Researcher: The site on this RelE/ParE family toxin from Parabacteroides goldsteinii mixes greasy side chains with exposed backbone and a charged loop. How does a nanobody cover the grease while satisfying the polar groups?

The target is: MWKNKLWRKKAIEYENLIYETVRQLTSGYLLNAEYPYLPTKDKRYRRAILPAHFILYRITKDRIEVLNILHQAVSITQAKKNRNIKP

The starting nanobody is: QVQLVESGGGVVQAGGSLRLSCAASGSTLSTYLVAWYRQAPGNVRRLVAAISRSGSRTNYEDSVRGRFTISRDNAENTVSLQMNSLKPEDTAIYYCNVLFPDPRTGDLRLSWGQGTQVTVSS

Co-folded model of the target and the binder:
Amino acid sequence: MWKNKLWRKKAIEYENLIYETVRQLTSGYLLNAEYPYLPTKDKRYRRAILPAHFILYRITKDRIEVLNILHQAVSITQAKKNRNIKP
Amino acid sequence: QVQLVESGGGVVQAGGSLRLSCAASGSTLSTYLVAWYRQAPGNVRRLVAAISRSGSRTNYEDSVRGRFTISRDNAENTVSLQMNSLKPEDTAIYYCNVLFPDPRTGDLRLSWGQGTQVTVSS
Repeated sequence: MWKNKLWRKKAIEYENLIYETVRQLTSGYLLNAEYPYLPTKDKRYRRAILPAHFILYRITKDRIEVLNILHQAVSITQAKKNRNIKP
Repeated sequence: QVQLVESGGGVVQAGGSLRLSCAASGSTLSTYLVAWYRQAPGNVRRLVAAISRSGSRTNYEDSVRGRFTISRDNAENTVSLQMNSLKPEDTAIYYCNVLFPDPRTGDLRLSWGQGTQVTVSS
């Protein structure tokens, strides 16, 4: 079915964009903006922007922890629930 | 695995200058953002400066902006931190780091050097 093949192609392209955005944290993780609903002195909660979502991640001493991929209208309560998710 | 070595630390009077260097073996730095952190006694490590892989974007802690300059030479596989107008508050162990994918798991890990001591006397 042509519409199903088009939707699968667009879904794969967006999933690849998510993956590449995470991988590109090696080149930019300290350049992305702080997540404003979880402020800290060291700005350890940051977001990488996608077209309709953002990737919420945390900088620790040893690694980057991807906490969630959230729609840009997600409430602060939901973001706090998801902060322990690992990439 | 990326192995990082910092150099260029020492003892200097306030107002003086030092140039720190970060060199890597086992991989190239040219594919990574490189950062300098510092750790004063009794404190956590804090970001000092970061430089994008091309060198076109930099980020500085507010207390060092205008005094410190991060730069990179990808042909020499090095990153440097020029520190001018040094203050006693700049006394710390300075570390460079990269964020790299763990080849076994794909996790994004921070790799640190062993650090170089900077001591600024008044």

Modeller: Structures and effects on binding here are all computed, not measured. Numbering is sequential along each chain, with no antibody scheme. The site spans a helical stretch of the target, V22 to L31, and a strand and loop, I59 to I64. Each mutant is compared with the parent, the best design so far.

Researcher: Do L99H and L108Y in CDR3 make a better or a worse binder?

Modeller: A far worse one, by prediction. In the parent, L99 rests against target L25, T26, Y29 and I64, while L108 covers V22, L25 and I64. The mutant has no reliable pose. More polar rings may suit this greasy patch poorly, but neither substitution can be blamed alone.

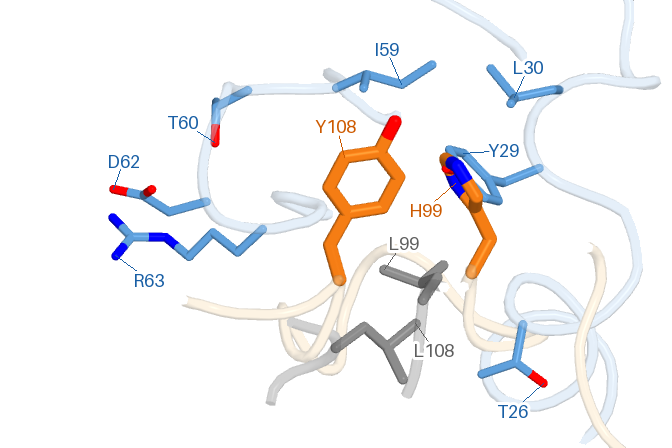
L108Y and L99H overlaid on the parent's pose near target T26, Y29 and R63, with old side chains gray, new ones orange and target residues blue. In every panel, a dashed line is a polar contact in that particular model; a bond that most other predictions lack is treated as absent in the text.

Researcher: Would A50T with R57K, in CDR2, hurt how the binder sticks?

Modeller: Yes, they're predicted to hurt badly. Binder A50 touches target L30, and R57 lies against L31. Threonine adds bulk and a hydroxyl beside a leucine, and lysine lacks arginine's flat end. Either might matter, but the mutant's placement is too uncertain to tell.

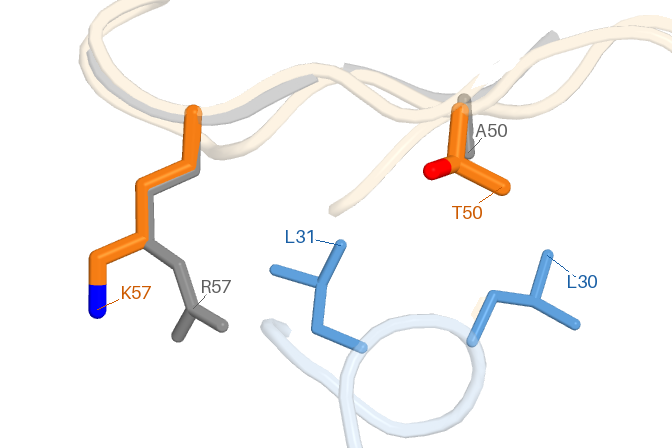
R57K and A50T overlaid on the parent's pose, with target L30 and L31.

Researcher: Assess whether R109M in CDR3 damages binding.

Modeller: It doesn't; predicted binding is about the same. Binder R109 sits near another positive charge, target R63. Methionine packs against R63 instead, and binder D107 gains a salt bridge to it. That looks favorable, so the contacts don't explain the lack of gain. The parent stays.

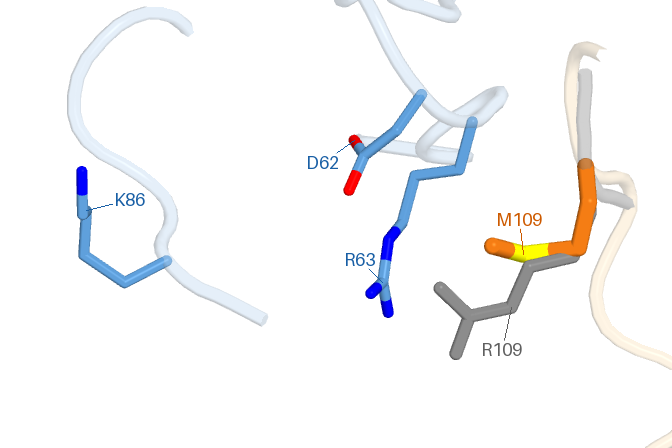
R109M beside target D62, R63 and K86.

Researcher: Does N59T with L110M tend to improve or spoil binding?

Modeller: The pair is predicted to improve it. In CDR2, N59 hydrogen-bonds to the backbone of target L30, whereas threonine only grazes L30 and L31. In CDR3, M110 keeps leucine's contacts with target Y29, K61 and D62, including the backbone bond to D62, and also reaches R63. Framework Y37 gains a hydrogen bond to target Y29. Methionine's flexible reach may help, though this mutant can't divide the credit. Both substitutions enter the parent.

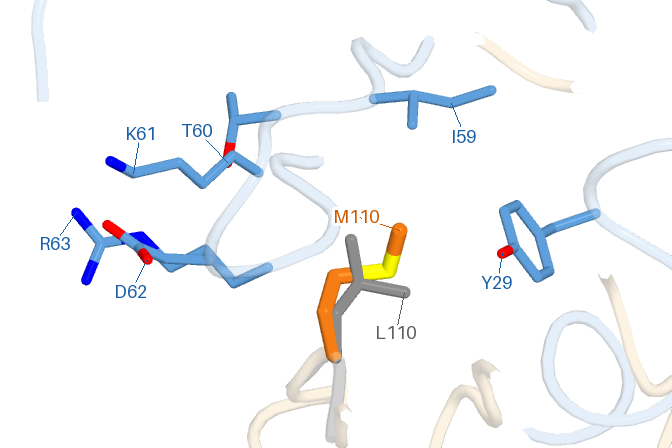
L110M among target Y29, K61, D62 and R63.

Researcher: Are L33D and L108F likely to hurt the interaction?

Modeller: Yes, the prediction is much worse, with no dependable pose. L33, in CDR1, lies along target S27 to L31 and forms a backbone hydrogen bond with T26. Aspartate would put a charge against that largely nonpolar surface, while phenylalanine at 108 might crowd target V22, L25 and I64. Their effects can't be separated.

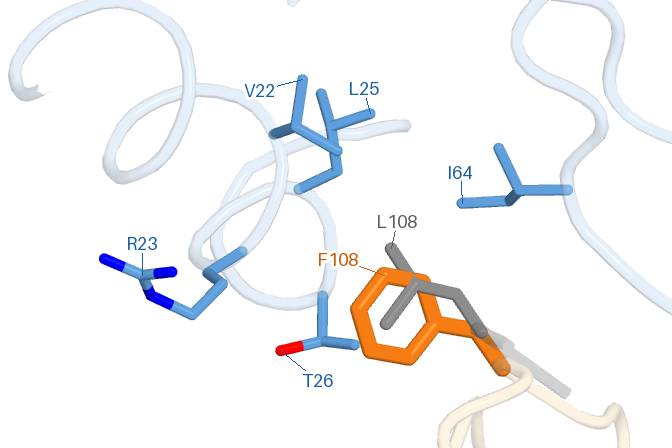
L108F beside target V22, L25, T26 and I64.

Researcher: Does the L33S mutant hold onto the target as well as the parent?

Modeller: No, it's predicted to hold far less well. Serine keeps the backbone bond to target T26 and adds another hydrogen bond there, but leaves G28, Y29, L30 and L31 untouched. Binder Y32 loses its contact with T26, and Y37 its bond to Y29. Gains elsewhere, including a backbone bond from binder R53 to target S27, don't compensate. I infer that leucine's nonpolar coverage is worth more than the extra hydrogen bonds.

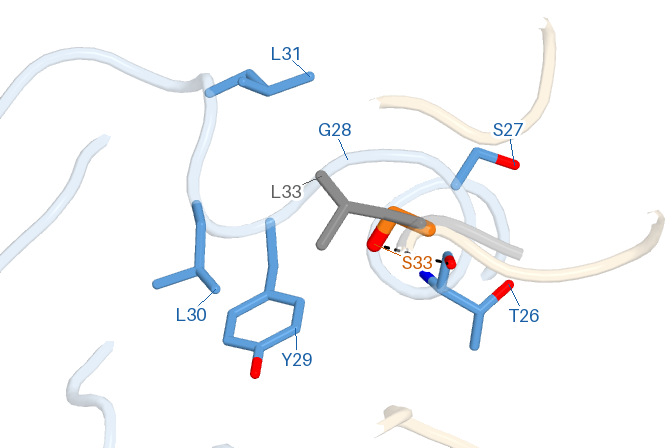
L33S against the target stretch from T26 to L31.

Researcher: Does N97F in CDR3 make a better or a worse binder?

Modeller: A much worse one in the prediction. Binder N97 hydrogen-bonds to target Y29. Phenylalanine can't supply that bond and needs much more room. No convincing pose emerges, so lost bonding and crowding are both plausible explanations.

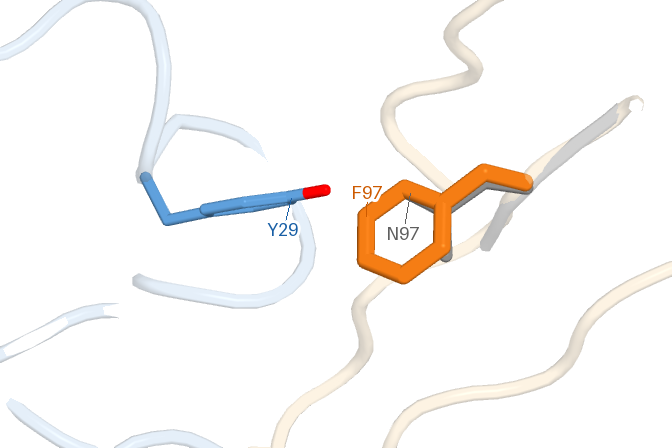
N97F overlaid on the parent's pose, next to target Y29.

Researcher: Would L33H hurt how it sticks?

Modeller: Yes, it's predicted to hurt severely. Histidine still touches target S27 through L30, but loses L31 and the backbone bond to T26. Binder Y32 also comes off T26, although T59 settles against L31. Filling the space seems insufficient: a flat, polar ring apparently can't reproduce leucine's fit.

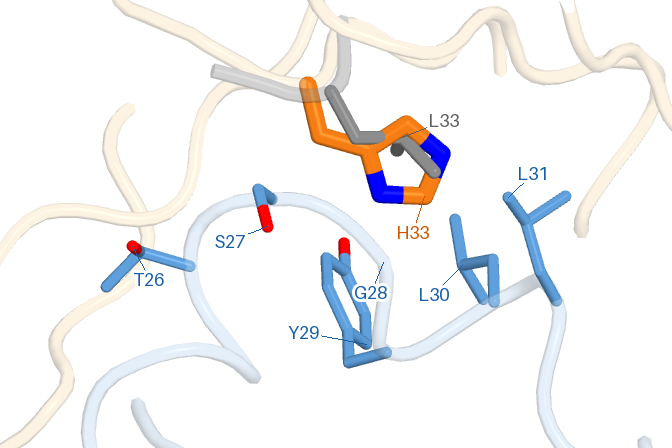
L33H beside target T26, S27, Y29, L30 and L31.

Researcher: Assess whether N97W with R109Q damages binding.

Modeller: It does; predicted binding suffers greatly, and the pose is uncertain. Tryptophan replaces the small hydrogen-bonding partner of target Y29 with a large ring system, while glutamine removes the positive charge lying against target R63. I suspect position 97, since phenylalanine alone was damaging there and methionine was tolerated at 109, but this pair doesn't prove it.

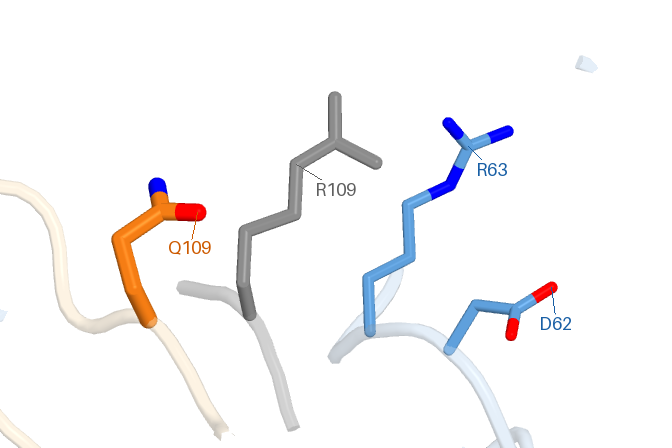
R109Q overlaid on the parent's pose, near target D62 and R63.

Researcher: Does T59L tend to improve or spoil binding?

Modeller: It's predicted to improve it. Where threonine just brushes target L30 and L31, leucine packs against both, although binder A50 loses most of its contact with L30. A longer nonpolar side chain probably shields those two leucines from water better. T59L is carried forward.

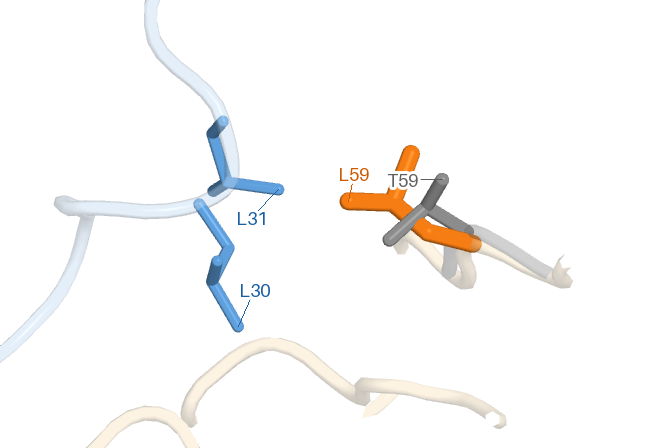
T59L with target L30 and L31.

Researcher: Are L59R and L99F likely to hurt the interaction?

Modeller: Yes, heavily, according to the prediction. Arginine brings charge to the contact with target L30 and L31. Phenylalanine brings a rigid ring to the space among target L25, T26, Y29 and I64. Either could upset the packing, and there is no trustworthy pose to distinguish them.

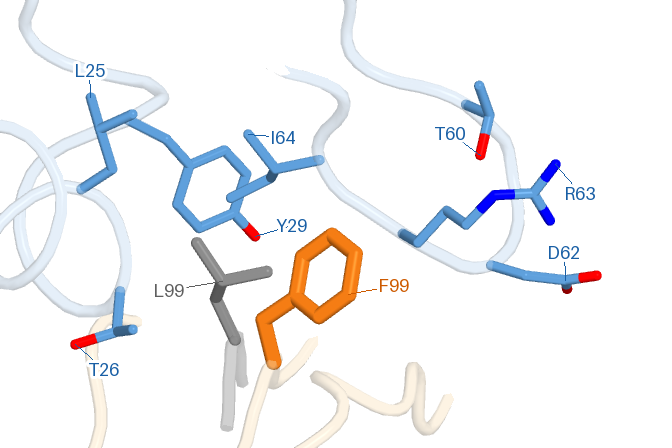
L99F among target L25, T26, Y29 and I64.

Researcher: Does the M110L mutant hold on as well as the parent?

Modeller: No, it's predicted to hold less well. Leucine retains target Y29, K61 and D62, along with the backbone bond, but the bond from binder Y37 to target Y29 disappears. That bond arrived when methionine did, so this reversal suggests M110 contributed to the earlier gain, perhaps by letting Y29 settle against its partner. Methionine stays.

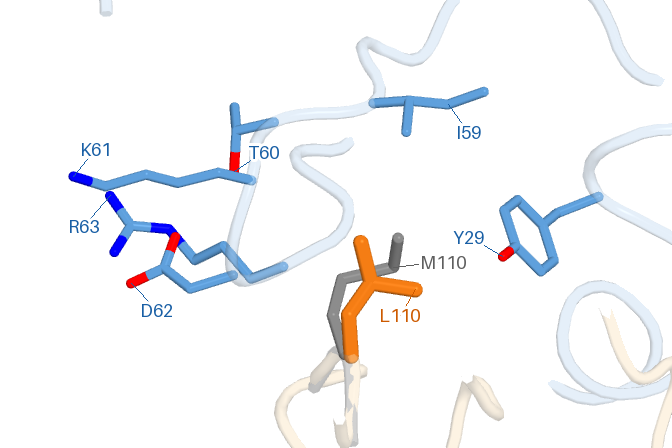
M110L among target Y29, K61, D62 and R63.

Researcher: Do L99V and P101I in CDR3 make a better or a worse binder?

Modeller: A better one, by prediction. Valine gives up target L25 but keeps T26, Y29 and I64. At 101, proline hardly reaches target T26, whereas isoleucine packs on both T26 and R23. The pair may spread nonpolar contact further along the helix, though neither substitution is tested alone. Both join the parent.

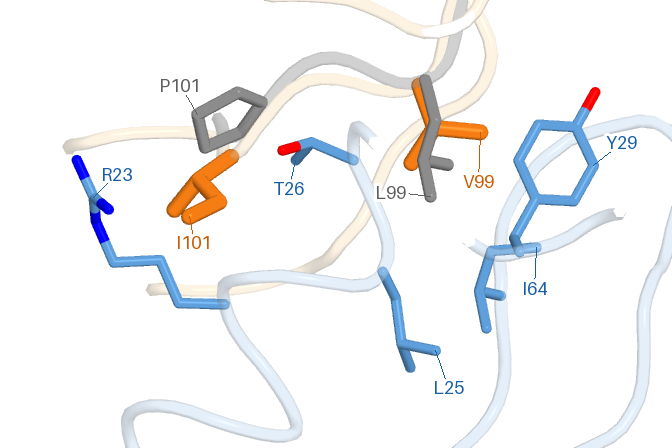
L99V and P101I with target R23, L25, T26, Y29 and I64.

Researcher: Would A50F with V99G hurt how it sticks?

Modeller: Yes, a large loss is predicted, with no credible pose. Binder A50 only skims target L30, but that needn't mean there is room for a ring. Glycine removes the side chain touching target T26, Y29 and I64, and may loosen CDR3. Crowding, a cavity or both could be responsible.

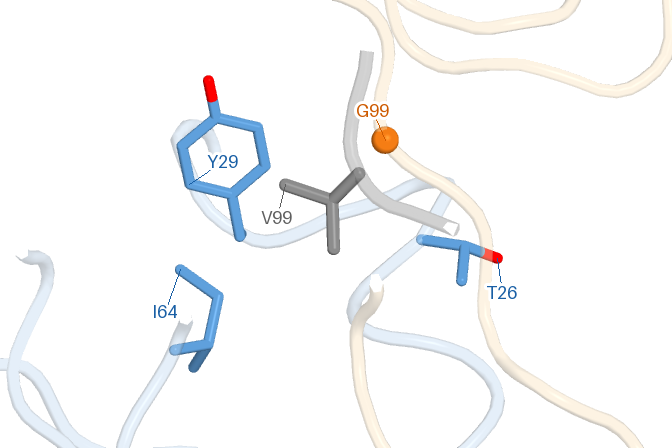
V99G overlaid on the parent's pose, with target T26, Y29 and I64.

Researcher: Assess whether L33N with S52Y damages binding.

Modeller: It does; predicted binding falls sharply, and the placement is unreliable. Asparagine is near leucine's size but offers a polar amide to target Y29, L30 and L31. In CDR2, tyrosine adds bulk where S52 scarcely meets L31. The loss fits the other polar replacements at 33, although tyrosine's share is unknown.

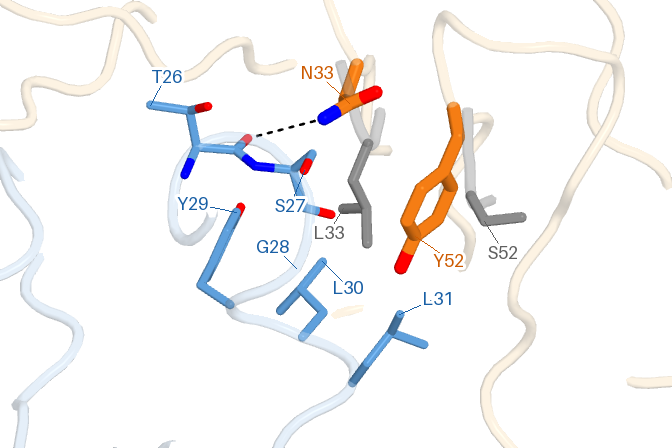
L33N and S52Y along target T26 to L31.

Researcher: Does L33D with V99G tend to improve or spoil binding?

Modeller: It's predicted to spoil it badly. Binder L33 and V99 both contact target T26 and Y29, so this mutant puts a charge in one nonpolar contact and strips away the other. Without a clear pose, or either substitution alone, I can't apportion the loss.

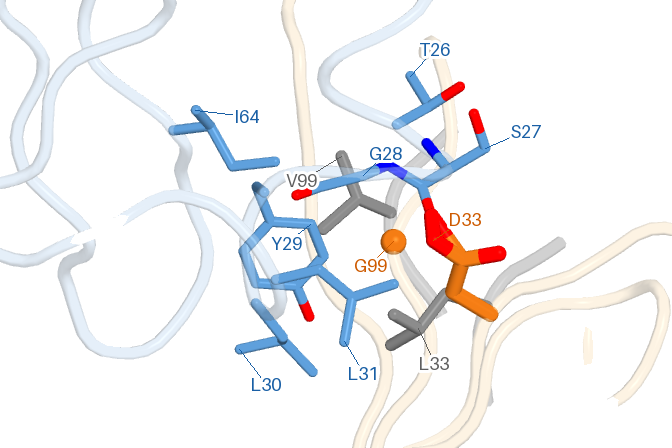
L33D and V99G with target T26 to L31 and I64.

Researcher: Which design comes out best overall?

Modeller: The one carrying N59L, L99V, P101I and L110M. Its predicted binding is far better than the start's, and its modelled interface is confident.

Its sequence is: QVQLVESGGGVVQAGGSLRLSCAASGSTLSTYLVAWYRQAPGNVRRLVAAISRSGSRTLYEDSVRGRFTISRDNAENTVSLQMNSLKPEDTAIYYCNVVFIDPRTGDLRMSWGQGTQVTVSS

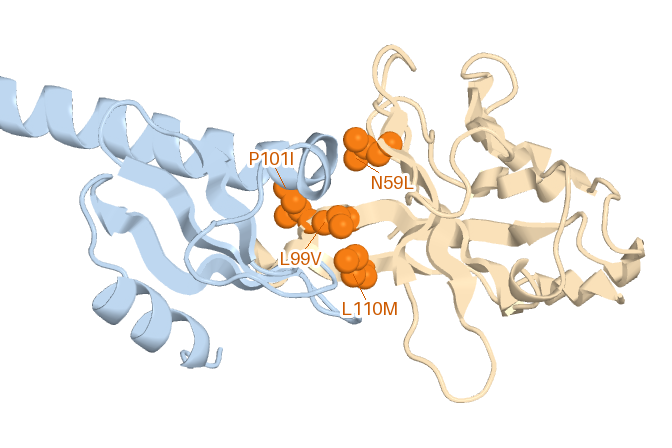
The whole final complex, with the target pale blue, the binder pale orange and side chains that differ from the start as orange spheres.

Researcher: So what does this target want from a binder?

Modeller: The predictions favor aliphatic side chains along its helical stretch: leucine at binder 33 against target S27 and Y29 to L31, leucine at 59 over L30 and L31, and valine at 99 paired with isoleucine at 101 around T26. Binder L108 covers target V22, L25 and I64, and methionine is preferred to leucine at 110, beside Y29 and the charged loop.

Polar groups belong where they have partners. Binder Y37 and N97 hydrogen-bond to target Y29, while the backbones of binder 33, 108 and 110 pair with target T26, I64 and D62.

The clearest things to avoid are polar replacements at 33 and a bulky ring at 97. Rings at 50, 52, 99 or 108, glycine at 99 and arginine at 59 are suspect, but appear only in paired substitutions. Removing the like charge at 109 brings no predicted gain by itself, and an added hydrogen bond need not repay lost packing.